Designing a small helical binder for a CRISPR ring nuclease domain

The chemical problem at this site is how to cover a hydrophobic surface with a charged rim. The target, a CRISPR system ring nuclease SSO2081-like domain-containing protein from Chloroflexota, presents helices bearing leucine, methionine and tryptophan, with arginines and glutamates around them. A binder has to fit the nonpolar part without stranding a charge away from water.

Target sequence: MIMSESNPLRILVATMGGQSQVVTLALDWLLAQGEEIAQVIVVHVAPQAPRTHKALEQLASEFPRDHYAFANRAIRLRVLSVRDANAPLQDIRTEADAEATWQFMYRLLAELKQQGHALDLVVAGGRRMMGLMAQSAALLLFGHRDRVRRI

The starting binder has 72 residues and three helices: QSEEEEDEFDDVSLDEAELEEIAVKPKHKKKAMKLAKQFIKDNFKGYKEKSGKKQVEALIKFYKDLVKLNKQ

Predicted structure:
């Protein structure tokens, strides 16, 4: 059960590539620092790629029924594919792809801030352009409760 | 095929100390969005996808432009 719409949370937003353990290591580090993370939102491209698919399955196995089993914490995992209006992006190859990636990240972060959440952004893998677009969107939206983290 | 993709932020990365809280003021939002759109174009056009250093330099410049804007 999630009550996030009415209560501010601390949310880890992470870009991911083919190594899901980078995301969970970042989460473990933040928890060890005493952060009360209630959601992990993972952003990726190329959902059809075998490495991405395997990484997403491995990641999901760590969060059965909205629990992060390793830390025995109630943490909801959300997985989001970067997309334009029609379809998930397979790669970031054109200027239109880069714009769509930026708009996706901006919209996601803006909605989370509108809801009153505090955010950690971690670039935990994936295309370099995705991490750059995420960081640039965060620069417009992040305030004193939010952090871009390098782990 | 893409397992050797570069997540290269170790050579040139945004320093946490340099990424101080920006929180672009509401009065500057339109100008900040224009700067972001220009950054996207500059970063993408002419950039080699393998050169993360130039892309991080463009991000640092964008950050500095936002800081300057926010001081107005």
């Amino acid at each position: 059960m999630i009550m996030s719409e009415s209560n501010p949370l601390r949310i880890l937003v992470a870009t991911m590539g083919g190594q899901s353990q980078v995301v969970t290591l970042a989460l473990d580090w933040l928890l060890a620092q005493g952060e009360e993370i209630a959601q992990v939102i993972v952003v990726h491209v190329a959902p059809q790629a075998p490495r991405t698919h395997k990484a997403l399955e491995q990641l999901a196995s760590e969060f059965p029924r909205d629990h992060y089993a390793f830390a025995n914490r109630a943490i909801r995992l959300r997985v989001l594919s970067v997309r334009d209006a029609n379809a998930p992006l397979q790669d970031i190859r054109t200027e239109a792809d880069a714009e769509a990636t930026w708009q996706f990240m901006y919209r996601l972060l803006a909605e989370l801030k509108q809801q009153g959440h505090a955010l950690d952004l971690v670039v935990a893998g994936g295309r370099r352009m995705m991490g750059l677009m995420a960081q640039s969107a965060a620069l417009l939206l992040f305030g004193h409760r939010d952090r871009v983290r390098r782990i | 095929q893409s397992e050797e993709e570069e997540d290269e932020f170790d050579d040139v990365s945004l320093d946490e100390a340099e990424l101080e809280e920006i929180a672009v003021k509401p009065k500057h939002k339109k100008k900040a969005m224009k700067l972001a759109k220009q950054f996207i174009k500059d970063n993408f056009k002419g950039y080699k996808e393998k050169s993360g250093k130039k892309q991080v330099e463009a991000l640092i410049k964008f950050y500095k432009d936002l800081v300057k804007l926010n001081k107005q």

Its second helix lies against the target's Trp102, Met129 and Met133, and its third covers Leu132, Ser136, Leu139 and Leu140. The acidic first helix meets the target's Arg128, and a long loop passes Leu139 and Phe142. Every structure and every change in binding described here comes from computation, not experiment. Each design is compared with the parent sequence, meaning the best one up to that point, and all mutations are in the binder.

Design 1. F9Y/I22V/N43Y gives a predicted loss. In the parent, Phe9 has no stable contact, Ile22 rests on the target's Leu139, and Asn43 grazes its Met129 and Leu132. The variant cannot be placed reliably on the target. A tyrosine may be too bulky at position 43, but three simultaneous mutations leave the cause open.

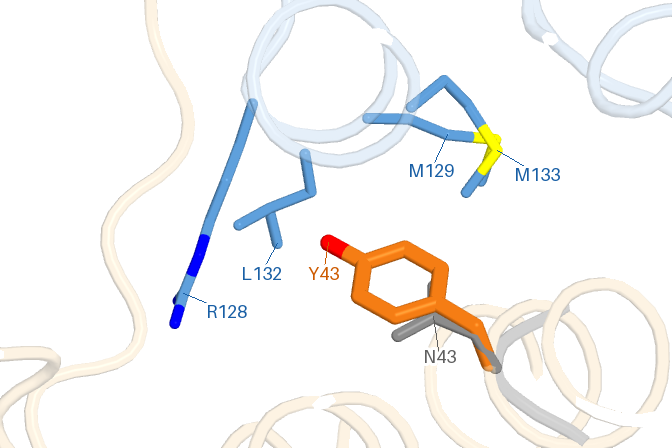
N43Y beside the target's Arg128, Met129, Leu132 and Met133, with the old side chain gray, the new one orange and target residues blue. The close-ups each come from a single predicted structure, whose polar contacts are dashed; the text counts only contacts that most of the models share.

Design 2. E6D is predicted to be harmless. Glu6, in the first helix, forms a salt bridge with the target's Arg128, whereas the shorter aspartate only brushes Gly125, Gly126 and Arg127. The binder's Ile40 meanwhile picks up the target's Glu99. The bridge looks dispensable, as exposed ion pairs often are, but with no advantage the mutation is dropped.

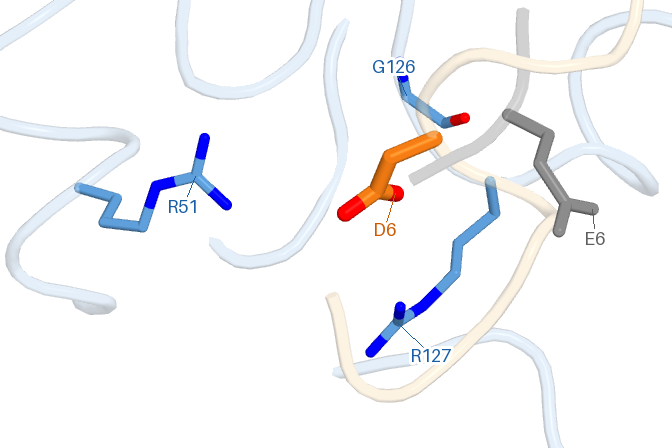
E6D near the target's Arg51, Gly126 and Arg127, with the old binder laid onto the new pose.

Design 3. A32Q leaves predicted affinity about where it was. Alanine and glutamine both lean on the target's Leu140 from the second helix, although a backbone hydrogen bond between the binder's Ala23 and the target's Phe142 disappears. There seems to be room for a longer polar side chain here, with no net benefit. Ala32 stays.

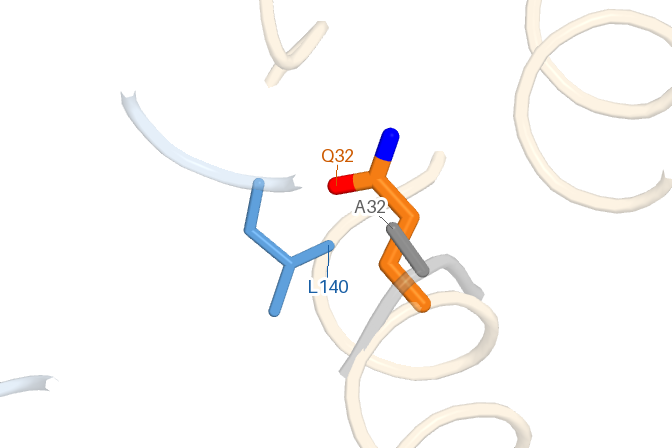
A32Q next to the target's Leu140.

Design 4. K29V/I40T/F62L is predicted to bind more weakly. Lys29 only skims the target's Tyr106, but Ile40 sits against Ala98, Trp102 and Met133, and Phe62 against Ser136, Leu139 and Leu140. No dependable pose emerges. Shrinking two central hydrophobic side chains, and making one polar, is a plausible cause, though no mutation can be blamed individually.

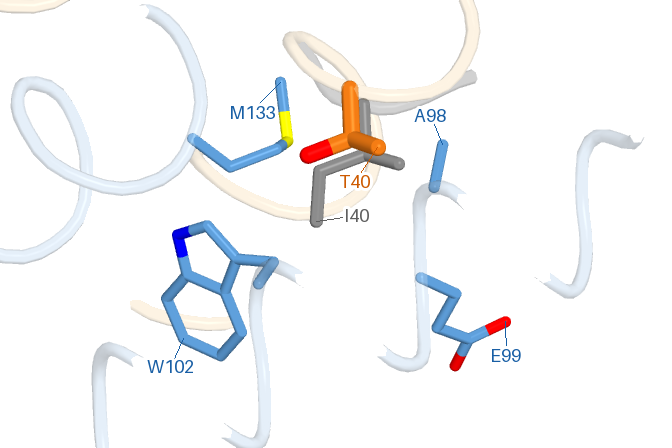
I40T among the target's Ala98, Glu99, Trp102 and Met133.

Design 5. With F62D, predicted affinity falls steeply, and the model finds no convincing complex. The mutation replaces the third helix's aromatic cover for the target's Leu139 and Leu140 with a small carboxylate. That probably both leaves a gap and forces a charge to shed water against leucines.

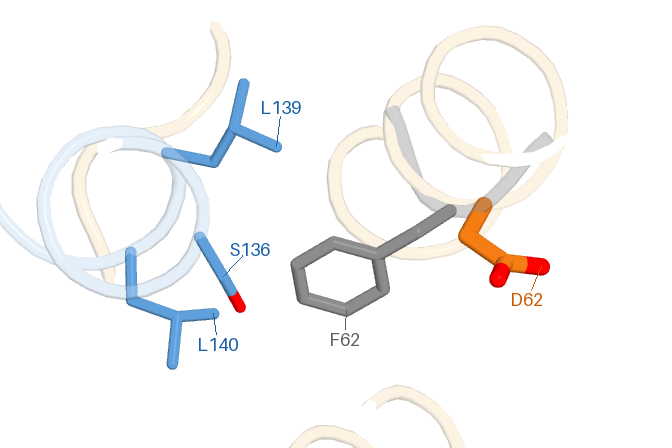
F62D facing the target's Ser136, Leu139 and Leu140.

Design 6. E49F makes the binder much less likely to bind, by the model. Glu49, late in the second helix, has no persistent contact with the target, and the variant's placement is uncertain, so the contacts offer no explanation. Exchanging a charge for an aromatic ring might disturb the binder's own fold.

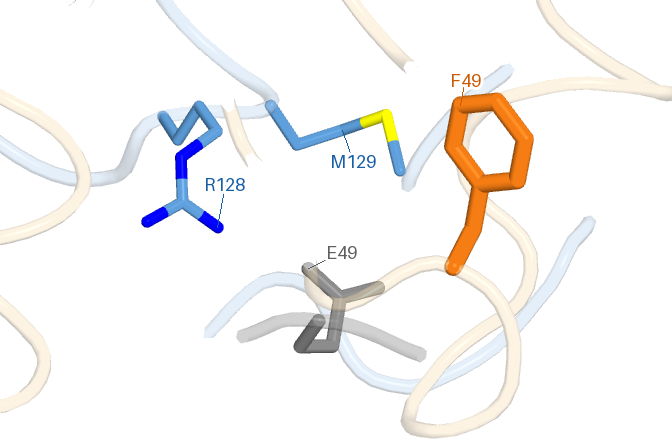
E49F with the target's Arg128 and Met129, the variant laid onto the earlier design's pose.

Design 7. K37I is predicted to be harmful. Lys37, in the second helix, just reaches the target's Glu99, and the isoleucine variant has no well-defined binding mode. A branched, wholly nonpolar side chain may be a poor neighbour for this polar edge.

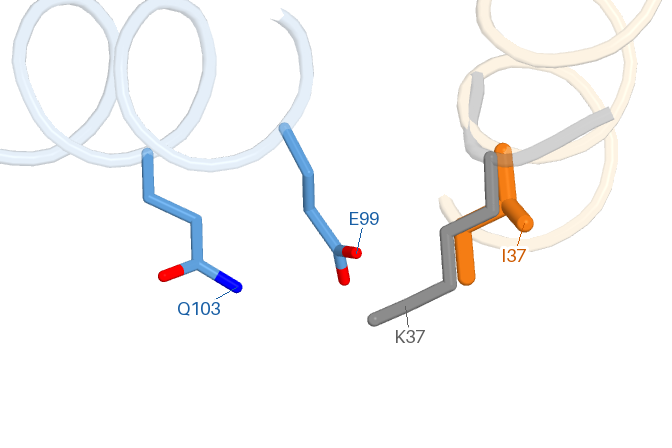
K37I near the target's Glu99 and Gln103.

Design 8. S51W brings a large predicted loss. Ser51 lies in the turn between the second and third helices, in glancing contact with the target's Arg128. An indole might crowd the arginine or distort the turn, but without a trustworthy pose this is conjecture.

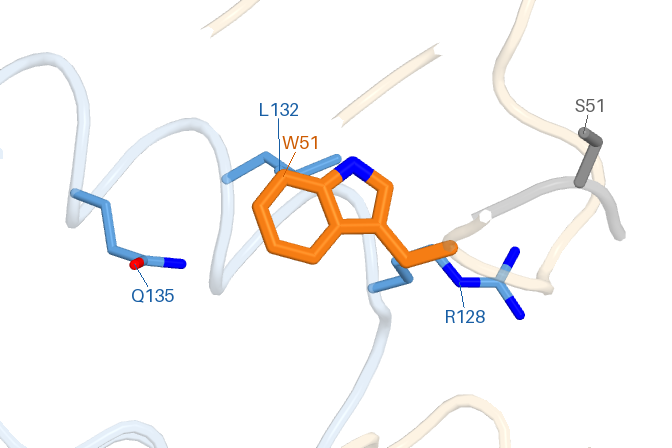
S51W near the target's Arg128, Leu132 and Gln135, the variant laid onto the earlier design's pose.

Design 9. I22V, this time alone, brings a large predicted gain and becomes the parent sequence. Where isoleucine pressed on the target's Leu139, valine only lightly touches Leu139 and Phe142. Added contact therefore cannot explain the result; losing a methyl group may let the long loop settle more easily. In hindsight, the loss in design 1 points to one or both tyrosines.

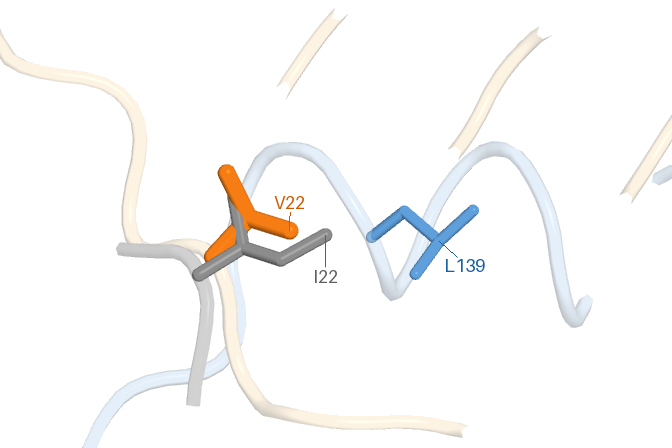
I22V beside the target's Leu139.

Design 10. K41D is predicted to bind far more weakly, and its position on the target becomes uncertain. Lys41, in the second helix, makes only marginal contact with the target's Glu95. Charge acts at a distance, however, so an aspartate may turn attraction into repulsion. It is also a poorer helix former.

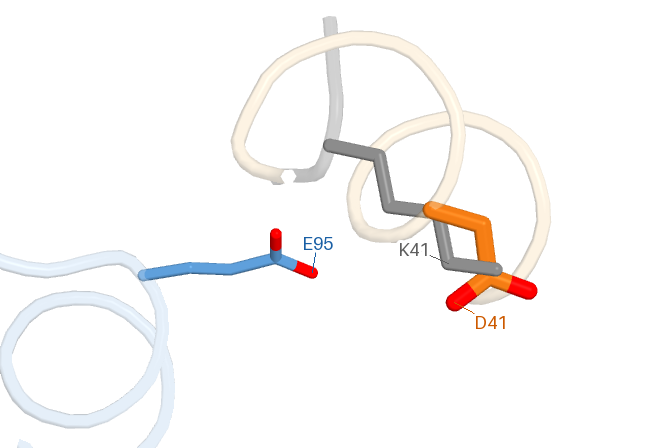
K41D near the target's Glu95, the variant laid onto the earlier design's pose.

Design 11. E6S/Y47F/L66I makes little difference to predicted binding. Glu6, paired with the target's Arg51 in this parent, gives way to a serine whose backbone hydrogen-bonds to that of Gly126. Tyr47 was grazing the target's Arg93, while phenylalanine settles against Arg128, Met129 and Leu132. Ile66 keeps the target's Leu140 but gives up Leu139. Elsewhere the binder's Val22 gains Leu139 and its Gln55 loses Leu132. These changes may cancel, and none is carried forward.

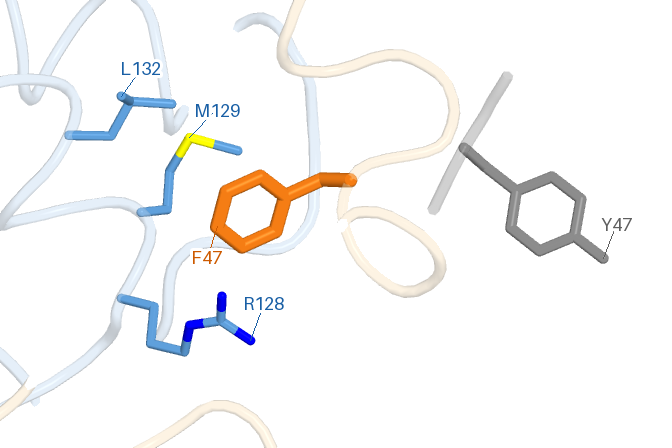
Y47F with the target's Arg128, Met129 and Leu132, the old binder laid onto the new pose.

Design 12. On making L19I, predicted affinity drops sharply. Leu19, in the long loop, hardly reaches the target's Leu139, while isoleucine packs against it, so the contacts do not account for the loss. Branching next to the backbone may favor an unsuitable loop shape.

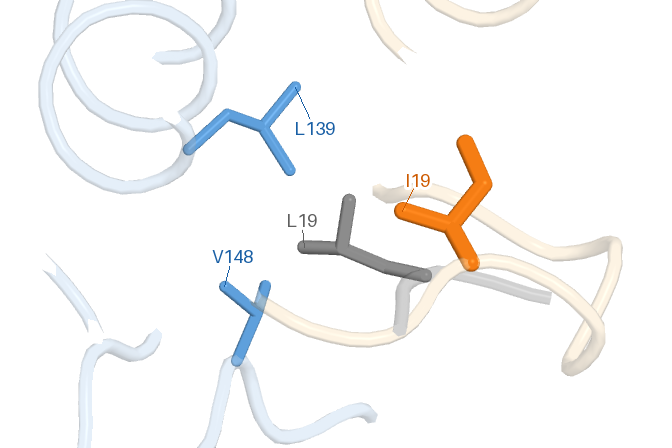
L19I near the target's Leu139 and Val148.

Design 13. A17L/L19P/Q55M is predicted to be helpful, and all three mutations enter the parent sequence. Leu17 loses alanine's faint contact with the target's Arg150. Pro19 shifts from the fringe of Leu139 to brush Phe142, Gly143, His144 and Asp146. In the third helix, Gln55 had hydrogen-bonded to the target's Arg128 and touched Leu132; methionine instead lies against Arg128. The binder's Lys50 backbone now hydrogen-bonds to that arginine, and its Val22 packs on Leu139. Proline may usefully stiffen the loop, and methionine suits arginine's aliphatic stem, but the credit cannot be divided.

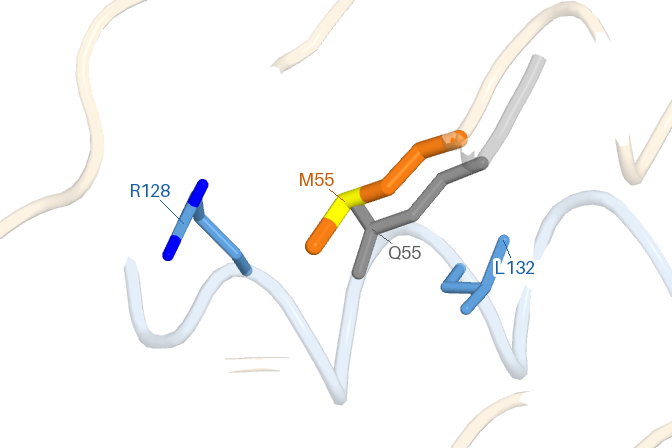
Q55M with the target's Arg128 and Leu132, the old binder laid onto the new pose.

Design 14. A36L is predicted to be very harmful. Ala36 puts its methyl group directly against the target's Trp102, and the leucine variant finds no credible fit. The second helix probably approaches the indole too closely to accommodate three more carbons.

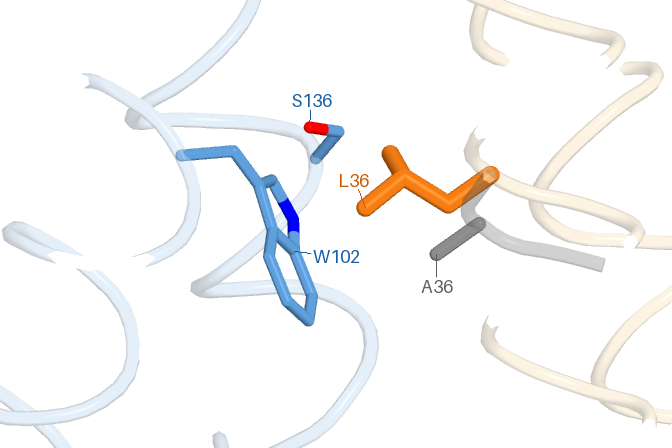
A36L beside the target's Trp102 and Ser136.

Design 15. With N43L, predicted affinity rises, and the mutation is kept. Asparagine sat loosely by the target's Met129 and Leu132; leucine packs against both and adds Met133. The binder's Pro19 also gains Leu139 and its Met55 gains Met129, while Val24 loses a backbone hydrogen bond to Leu140 and Ala32 loses its packing there. Leucine is close to asparagine in size but has no amide to desolvate, which likely suits this greasy patch better, and without the bulk of the tyrosine in design 1.

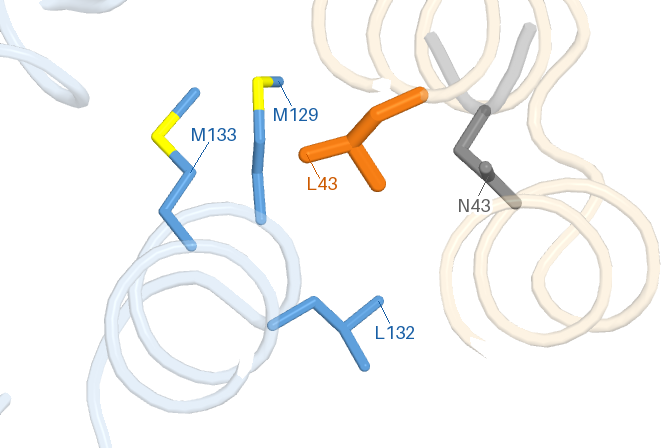
N43L among the target's Met129, Leu132 and Met133.

Design 16. K37Y is predicted to be neutral and is not adopted. Lys37 now forms a salt bridge with the target's Glu99, which tyrosine trades for a hydrogen bond to Gln103. The bridge from the binder's Glu5 to Arg51 also goes. Taken with K37I, though the parents differ, this suggests that position 37 needs a long side chain with a polar tip more than a positive charge.

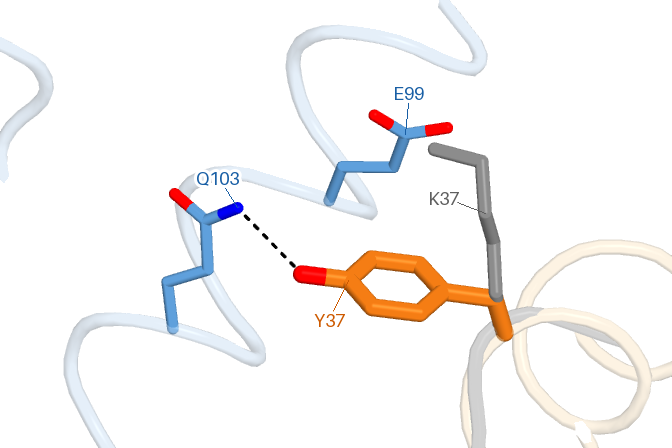
K37Y near the target's Glu99 and Gln103.

The best design overall is design 15, carrying A17L/L19P/I22V/N43L/Q55M. It is predicted to bind far more tightly than the starting sequence, with a confidently modelled interface.

Final sequence: QSEEEEDEFDDVSLDELEPEEVAVKPKHKKKAMKLAKQFIKDLFKGYKEKSGKKMVEALIKFYKDLVKLNKQ

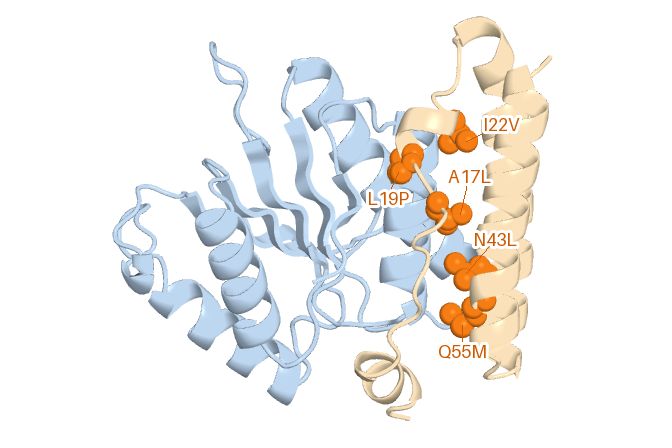
The final complex, with the target pale blue, the binder pale orange and side chains that differ from the start as orange spheres.

For this target, the predictions favor a closely fitted hydrophobic face. On the binder's second helix, Met33, a small Ala36, Phe39 and Ile40 surround the target's Trp102, while Leu43 and Phe44 cover its Met129, with the leucine also reaching Leu132 and Met133. On the third, Met55 and Leu59 meet the target's Leu132, and Phe62, Tyr63 and Leu66 cover Leu139. In the binder's loop, valine is favored over isoleucine at 22, and proline is compatible with position 19. At the rim, the model prefers a polar tip at 37 and lysine over aspartate at 41, but seems indifferent to the salt bridge from 6. It disfavors a carboxylate at 62, added bulk at 36, isoleucine at 19 or 37, and aromatic rings at 49 or 51, even where the original residue hardly touches the target.